The target is a dirigent protein from the BOP clade.

Target sequence: MASHPRSSAFFILQLSLLPTILSLQANAAYYDISPVECGCPDQYEVTMRLYLHQFVAGPNHPNRNEEFVIASSYPNGFGTTLVNDWYLTTTPSPNGKVIARAQGIHVQAGTTDANSWYTSFNIVFQDDRFNGSTLQVMGIILAQNFGEWSIMGGTGEFTMAHGNIKFRVDTRDSTSEDAIRELEIRAVYTSITQLAFCHKHL

Starting binder: MADFFKVFEYYYLQFRIEASAKRIARRKKQRKKNGGDTSPDEEDLKDIAVISEDLPKLIKVAIEIAEDEAKAA

The predicted pose of the binder on its target:
């Protein structure tokens, strides 16, 4: 047992074949599992400053971008649900070009906290630079002028994204019908080009 | 000051009140269709409680919005 030179060489040879054997087995199934051998996909950081426009729900708001869809008889409105399609612009102006949309839901999820809004949405880009890529956002909206959301993932260019959104109400430019939040978005992600390059050299 | 939190609360309360009233009306119609007692049931009492609690809040926030609009004028 202590004399392992041949055992060590045999063991090393067997280990070098294992990833190949596992890859061949996985190709016969609906999945493929292999070690990550590329030490190489560079991560990129994107930072953005955008303005989120919540055009408040209500039957008399023809330009609203959210709707009440569920109500319950539970105290504090627990379970009340909206869908939203909030607009993101590069300036506080509501008339600016919409470069992305925050499409998702928010739900009053507090049994004792009347203003504890769970939110989850996709930021769907529609500008020339990031068109078709998305960021997955999850967080909470409280009845206060600031907060923070988590970036849980991304698609397209933002593959494997993670990060954070800090927001604050733009009190200067908000109106009773346009709730404007300035967003500081920070995401770290893996380049699609680097992933393709890495695969090509394996 | 234009306070979108108050406007959101107004429509939120309106939506809850209307949903409760619609459920009460639906259950009453179903009881009448079935030939049974049309008196409020236990679910109706829950929805009546929603209206009783939220209607004063709706009135209060509506007054606050009107006051804010008068100041802005």
């Amino acid at each position: 047992m202590a004399s392992h030179p041949r055992s060590s060489a045999f063991f090393i040879l067997q280990l070098s074949l294992l990833p190949t054997i596992l890859s061949l087995q996985a190709n016969a199934a609906y999945y493929d599992i292999s070690p990550v051998e590329c030490g190489c996909p560079d991560q990129y950081e994107v930072t953005m400053r955008l303005y989120l426009h919540q055009f408040v729900a209500g039957p008399n708001h023809p330009n609203r971008n959210e709707e009440f869809v569920i109500a319950s008889s539970y105290p504090n409105g627990f379970g009340t649900t909206l869908v939203n399609d909030w607009y993101l612009t590069t300036t506080p102006s509501p008339n600016g070009k919409v470069i992305a949309r925050a499409q998702g839901i928010h739900v009053q999820a507090g049994t004792t906290d009347a203003n504890s809004w769970y939110t989850s949405f996709n930021i769907v880009f529609q500008d020339d630079r990031f068109n078709g890529s998305t960021l997955q956002v999850m967080g909470i909206i409280l009845a206060q002028n600031f907060g923070e959301w988590s970036i849980m993932g991304g698609t397209g260019e933002f593959t494997m994204a993670h990060g954070n959104i800090k927001f604050r109400v733009d009190t200067r430019d908000s109106t009773s019908e346009d709730a404007i939040r300035e967003l500081e978005i920070r995401a770290v992600y893996t380049s699609i080009t680097q992933l393709a390059f890495c695969h090509k050299h394996l | 000051m234009a306070d979108f939190f108050k406007v959101f609360e107004y429509y939120y309360l309106q939506f809850r009140i209307e949903a409760s009233a619609k459920r009460i009306a639906r259950r009453k119609k179903q009881r009448k269709k079935n030939g049974g007692d049309t008196s409020p049931d236990e679910e109706d009492l829950k929805d009546i409680a929603v209206i009783s609690e939220d209607l004063p809040k709706l009135i209060k926030v509506a007054i606050e919005i009107a006051e804010d609009e008068a100041k802005a004028a």

All structures and changes in binding are computed, not measured.

## Round 1

Upon Val7→Ile and Phe15→Tyr, the complex is predicted to form far less readily. In the baseline's first helix, Val7 touches target Ser176, and Phe15 lies against target Phe68, Val69, Ile70 and Ala71. A hydroxyl may suit that nonpolar patch poorly, but no reliable arrangement emerges to separate the edits.

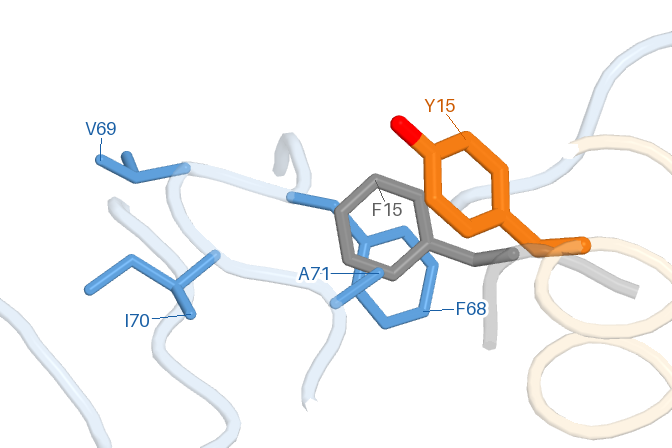
Phe15→Tyr by target Phe68, Val69, Ile70 and Ala71, with the old side chain gray, the new one orange and target residues blue. These views use one predicted model apiece and draw its polar contacts as dashes; the text follows the consensus of the predictions, so the two can differ.

## Round 2

Grafting Arg16→Asp and Lys46→Ser onto the baseline greatly loosens its predicted grip, leaving the docking uncertain. Binder Arg16 hydrogen-bonds to the backbone of target Ser72 and Tyr74, which a short, acidic aspartate probably cannot do. Lys46, in the second helix, only grazes target Ser73.

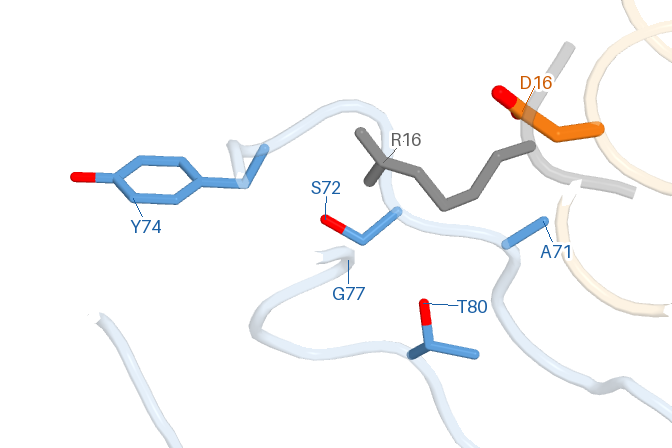
Arg16→Asp near target Ser72, Tyr74 and Gly77.

## Round 3

With Lys46→Arg and Glu53→Val, predicted binding comes out stronger, and both edits enter the baseline. Arg46 still only grazes target Ser73, and neither residue at binder position 53 makes lasting contact. Binder Tyr12 gains a backbone hydrogen bond with target Ala114, while Arg16 loses its bond to target Tyr74. These contacts do not clearly explain the gain.

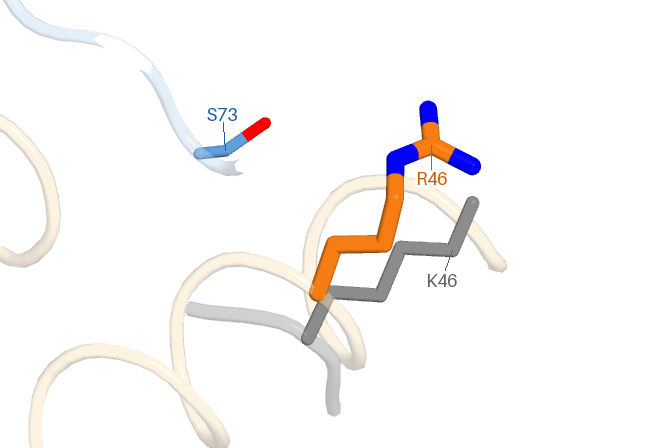
Lys46→Arg beside target Ser73.

## Round 4

Phe4→Leu with Tyr12→Ser is predicted to be highly unfavorable for binding, yielding no dependable complex. Binder Phe4 rests against target Val169, Ser174, Ser176 and Ala179, and Tyr12 against target Phe68, Thr80 and Trp117. Removing both rings plausibly sacrifices too much nonpolar surface.

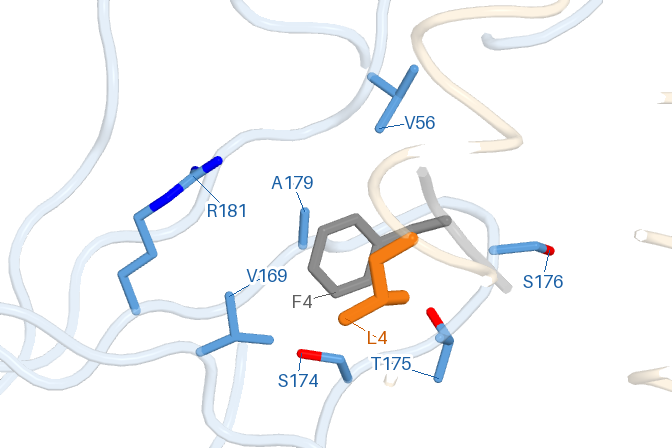
Phe4→Leu near target Val169, Ser174, Ser176 and Ala179.

## Round 5

If Met1→Pro and Asp47→Asn are introduced, binding is expected to weaken sharply. The binder can no longer be placed reliably. Its Met1 and Asp47 merely brush target Ser174 and Ser73, respectively, so the contacts leave the loss unexplained.

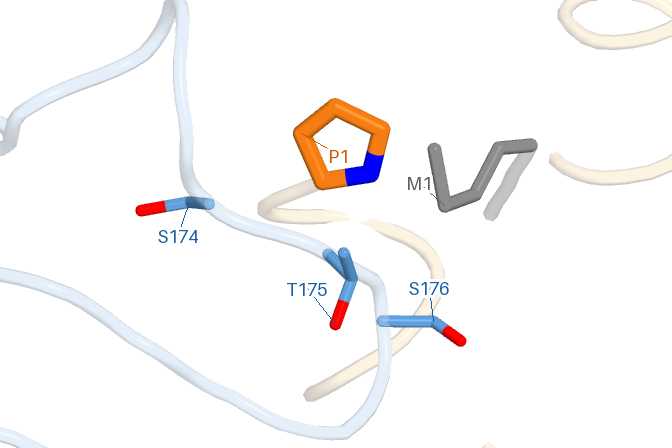
Met1→Pro, laid onto the earlier pose, near target Ser174, Thr175 and Ser176.

## Round 6

Upon Met1→Glu and Phe5→Ser, the modelled complex forms less readily. Binder Phe5 lies against target Ala143 and Gln144 and Met1 skims target Ser174, but neither replacement keeps hold. Binder Tyr12 and Phe15 also lose target Ala114 and Thr80, respectively. Losing the ring may weaken this end of the helix.

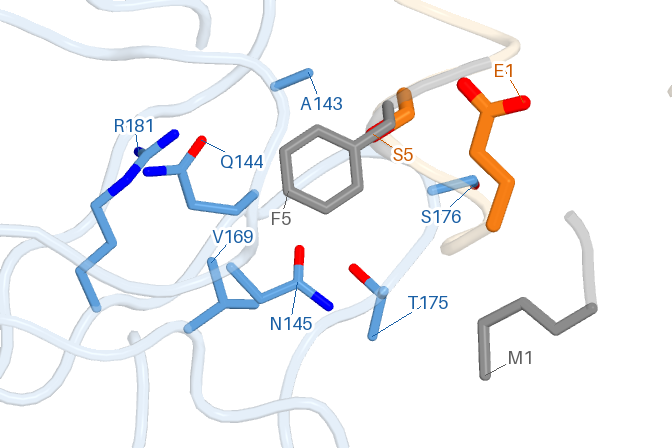
Phe5→Ser and Met1→Glu near target Ala143, Gln144 and Thr175.

## Round 7

Grafting on Tyr12→Val and Phe15→Trp leaves the predicted grip about unchanged, and the baseline stays. Val12 retains target Phe68 and Trp117 but loses Thr80 and the tyrosine's backbone hydrogen bonds. Trp15 still covers target Phe68 through Ala71, and binder Phe4 shifts toward target Gln54, Val56 and Glu177. Preserved hydrophobic contact may explain the tolerance, though the edits could offset each other.

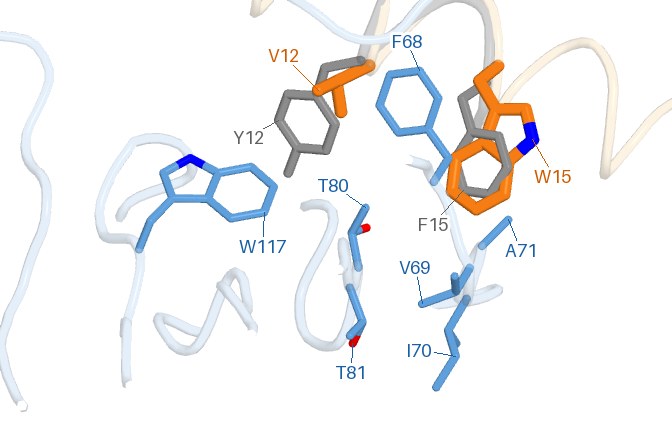
Phe15→Trp and Tyr12→Val against target Phe68, Ile70, Thr80 and Trp117.

## Round 8

With Val7→Asp and Phe15→Arg, predicted binding comes out far weaker, with no credible docking. Both edits put charge where nonpolar binder side chains met the target. Burying arginine against target Phe68, Val69 and Ile70 is probably costly, although its effect is not isolated.

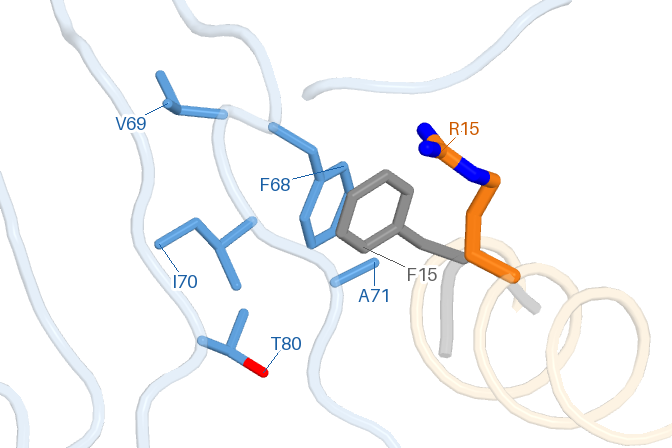
Phe15→Arg by target Phe68, Val69, Ile70 and Ala71.

## Round 9

Glu9→Gly with Glu43→Gln is computed to be very unfavorable for binding, and the arrangement becomes uncertain. Binder Glu9 hydrogen-bonds to target Asn115, while Glu43 has no persistent partner on the target. Glycine's flexibility may destabilize the first helix, which carries most of the interface.

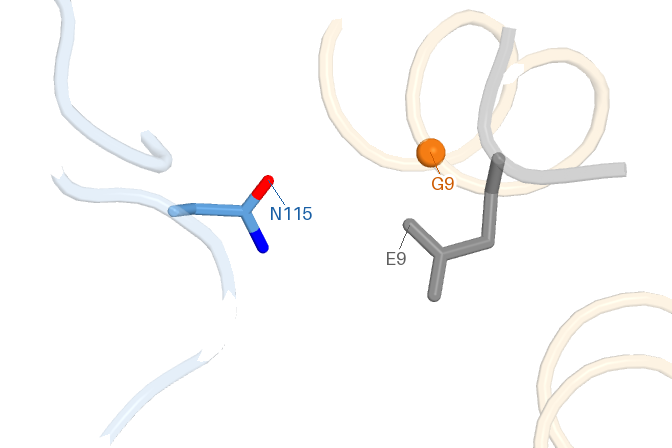
Glu9→Gly beside target Asn115.

## Round 10

If Glu9→Asn and Glu43→Ala are introduced, binding is predicted to weaken. Asn9 only brushes target Asn115, and Ala43 stays off the interface. Binder Phe5 loses target Gln144, while Arg16 regains its bond to target Tyr74. Both edits remove negative charge, which may matter, but the contacts single out no cause.

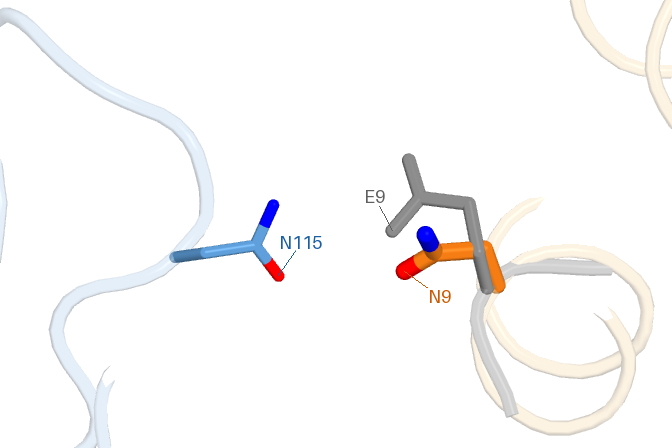
Glu9→Asn beside target Asn115.

## Round 11

Upon Gln14→Pro and Lys57→Tyr, the complex is expected to form far less readily, and no trustworthy placement results. Binder Gln14 skims target Pro59, and Lys57 makes no regular contact. Proline lacks the amide hydrogen a helix needs, so it probably distorts the segment bearing binder Phe15 and Arg16.

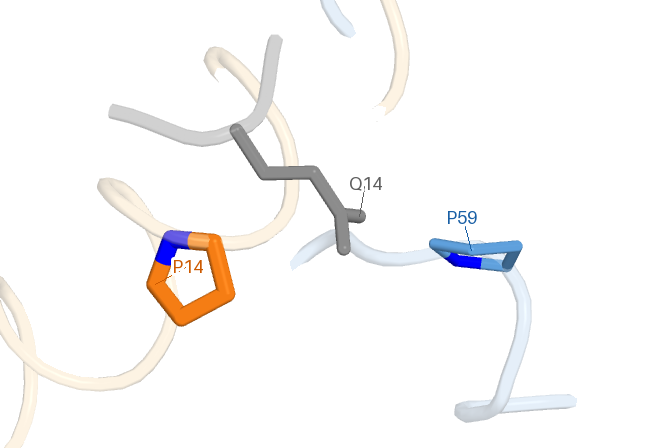
Gln14→Pro near target Pro59.

## Round 12

Grafting on Arg16→Gln and Arg46→Lys greatly loosens the predicted grip, leaving the binder's position unresolved. Its Arg16 lies against target Gly77, while Arg46 just reaches target Ser73. The starting binder docks with Lys46, so suspicion falls on position 16, where glutamine lacks arginine's reach and charge.

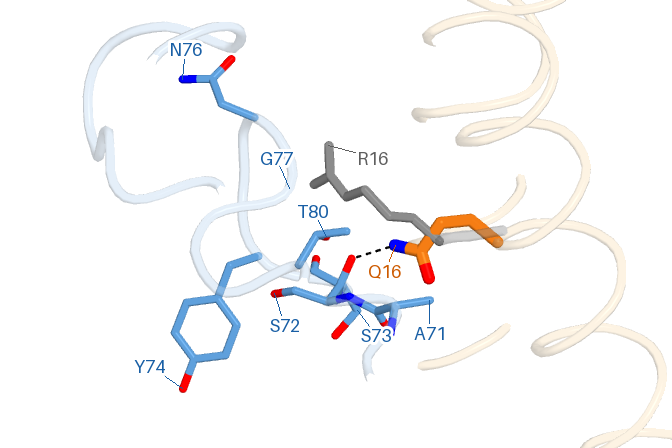
Arg16→Gln near target Ser72, Tyr74, Gly77 and Thr80.

## Round 13

With Phe4→Ser and Phe8→Ile, modelled binding comes out weaker. The binder shifts: Ile8 meets target Gln54 and Ala179, leaving the hydrophobic Val56, Phe68, Leu82 and Trp117 that the ring covered. Ser4 keeps target Ala179 and hydrogen-bonds to Ser174, but loses Val169 and Ser176. The new contacts apparently cannot replace the buried rings.

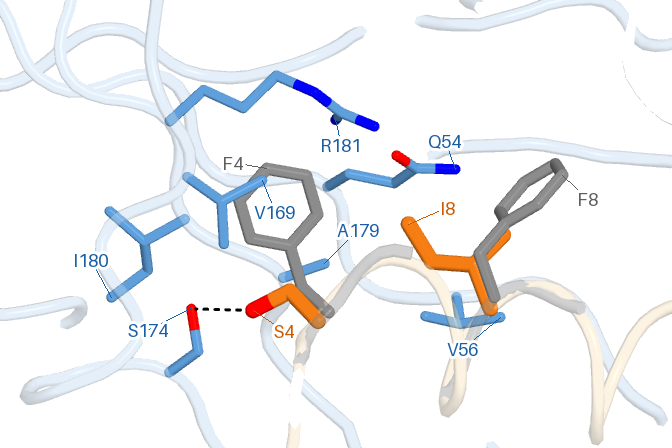
Phe4→Ser and Phe8→Ile near target Gln54, Val56, Ser174 and Ala179, with the old binder laid onto the new pose.

## Round 14

Phe15→Gly with Arg23→Ile is predicted to be strongly unfavorable for binding, giving no convincing complex. Glycine has no side chain to cover target Phe68 through Ala71, and isoleucine cannot reproduce binder Arg23's hydrogen bond to the backbone of target Ala71. Either loss could contribute.

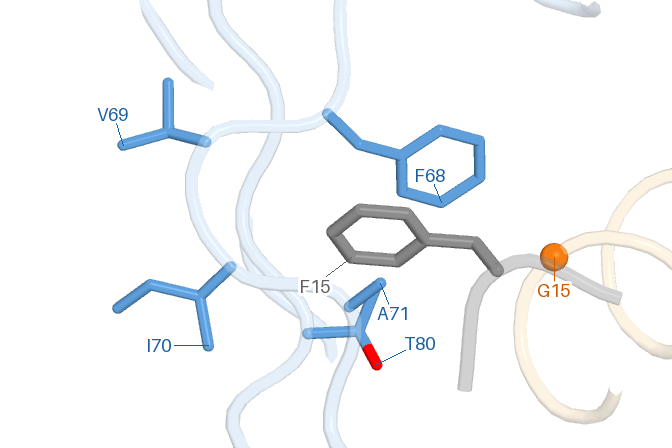
Phe15→Gly by target Phe68, Val69, Ile70 and Ala71.

## Round 15

If Glu9→Asp and Ala21→Glu are introduced, binding is predicted to improve, and both join the baseline. Neither new residue holds a target contact, so the hydrogen bond to target Asn115 appears dispensable. Binder Phe4 trades target Val169 and Ser174 for Gln54, Val56 and Glu177, but a similar shift accompanies no gain in round 7. Unlike the other position 9 edits, aspartate preserves negative charge, though the cause remains unclear.

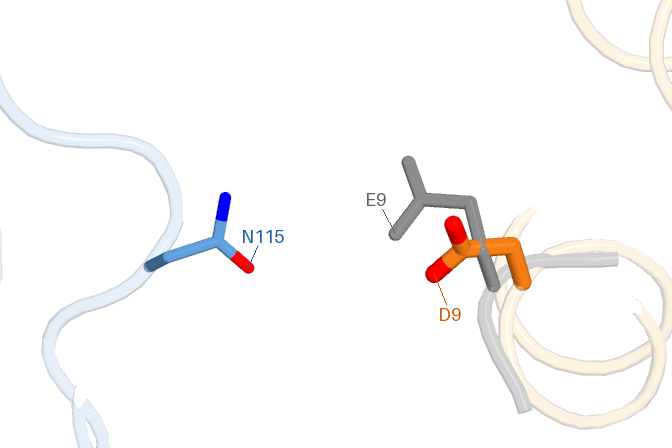
Glu9→Asp beside target Asn115.

## Round 16

Upon Ala49→Glu and Asp54→Asn, the modelled complex forms more readily, and both edits are carried forward. These second-helix positions previously had no lasting target contact. Now Glu49 rests against target Pro75, and Asn54, whose amide can donate where aspartate cannot, hydrogen-bonds to that proline's backbone. Binder Arg16 also bonds to this backbone, and Arg23 to target Ser73. Together they plausibly secure the target loop.

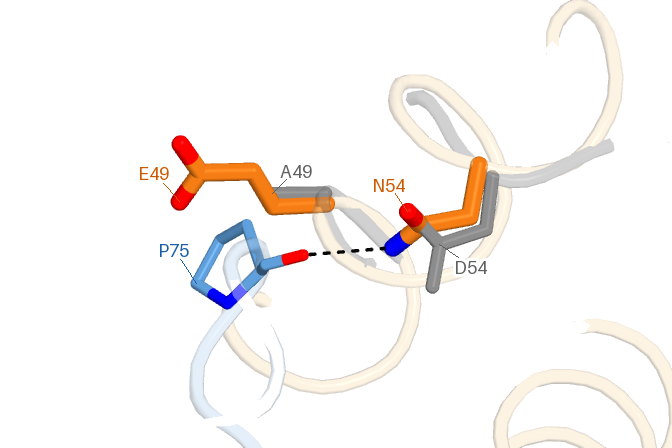
Ala49→Glu and Asp54→Asn around target Pro75.

## Round 17

Grafting on Tyr12→Asn and Arg23→Tyr loosens the predicted grip. Asn12 keeps target Phe68 but loses Thr80 and Trp117, which even valine partly covered. Tyr23 forfeits the arginine's hydrogen bonds to target Ala71, Ser72 and Ser73, and binder Asp47 also releases Ser73. Thinner hydrophobic cover and a less anchored loop probably both contribute.

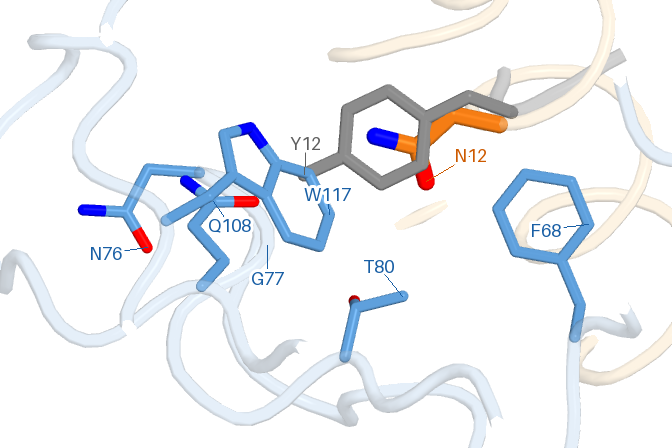
Tyr12→Asn near target Phe68, Thr80 and Trp117.

## What the target favors

The best design comes from round 16 and combines Glu9→Asp, Ala21→Glu, Lys46→Arg, Ala49→Glu, Glu53→Val and Asp54→Asn. It is predicted to bind far better than the starting binder, with a confidently modelled interface.

Final binder: MADFFKVFDYYYLQFRIEASEKRIARRKKQRKKNGGDTSPDEEDLRDIEVISVNLPKLIKVAIEIAEDEAKAA

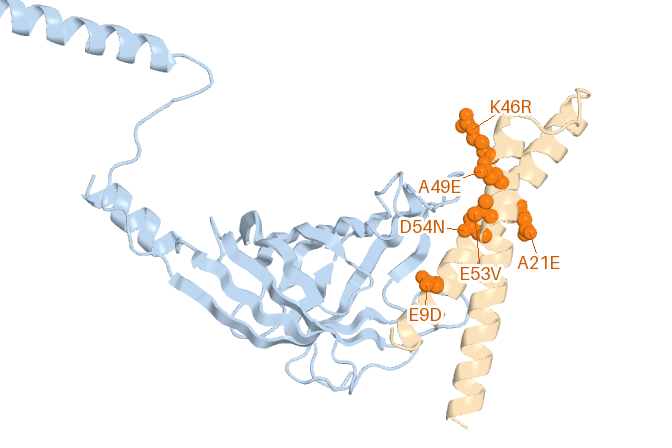
The final complex, with the target pale blue, the binder pale orange and side chains that differ from the start as orange spheres.

The predictions favor an aromatic face on the binder's first helix. Phe4 sits by target Gln54, Val56 and Ser176 through Ala179, Phe8 covers target Val56, Phe68, Leu82 and Trp117, and Tyr11 meets target Gly58, Pro59 and His61. Binder position 12 suits a hydrophobic side chain against target Phe68 and Trp117, and position 15 a large nonpolar ring over target Phe68 through Ala71.

Along the target's loop from Ala71 to Gly77, they favor hydrogen-bond donors that reach the backbone, namely binder Arg16, Arg23 and Asn54. Binder Asp47 and Val50 add contact with target Ser73, and Glu49 and Val53 with target Pro75.

Because every edit is tested in a pair, individual preferences remain inferences. The predictions argue against small or polar replacements on the aromatic face, substitutes for Arg16 or Arg23, glycine or proline within the first helix and, more tentatively, loss of the acid at binder position 9.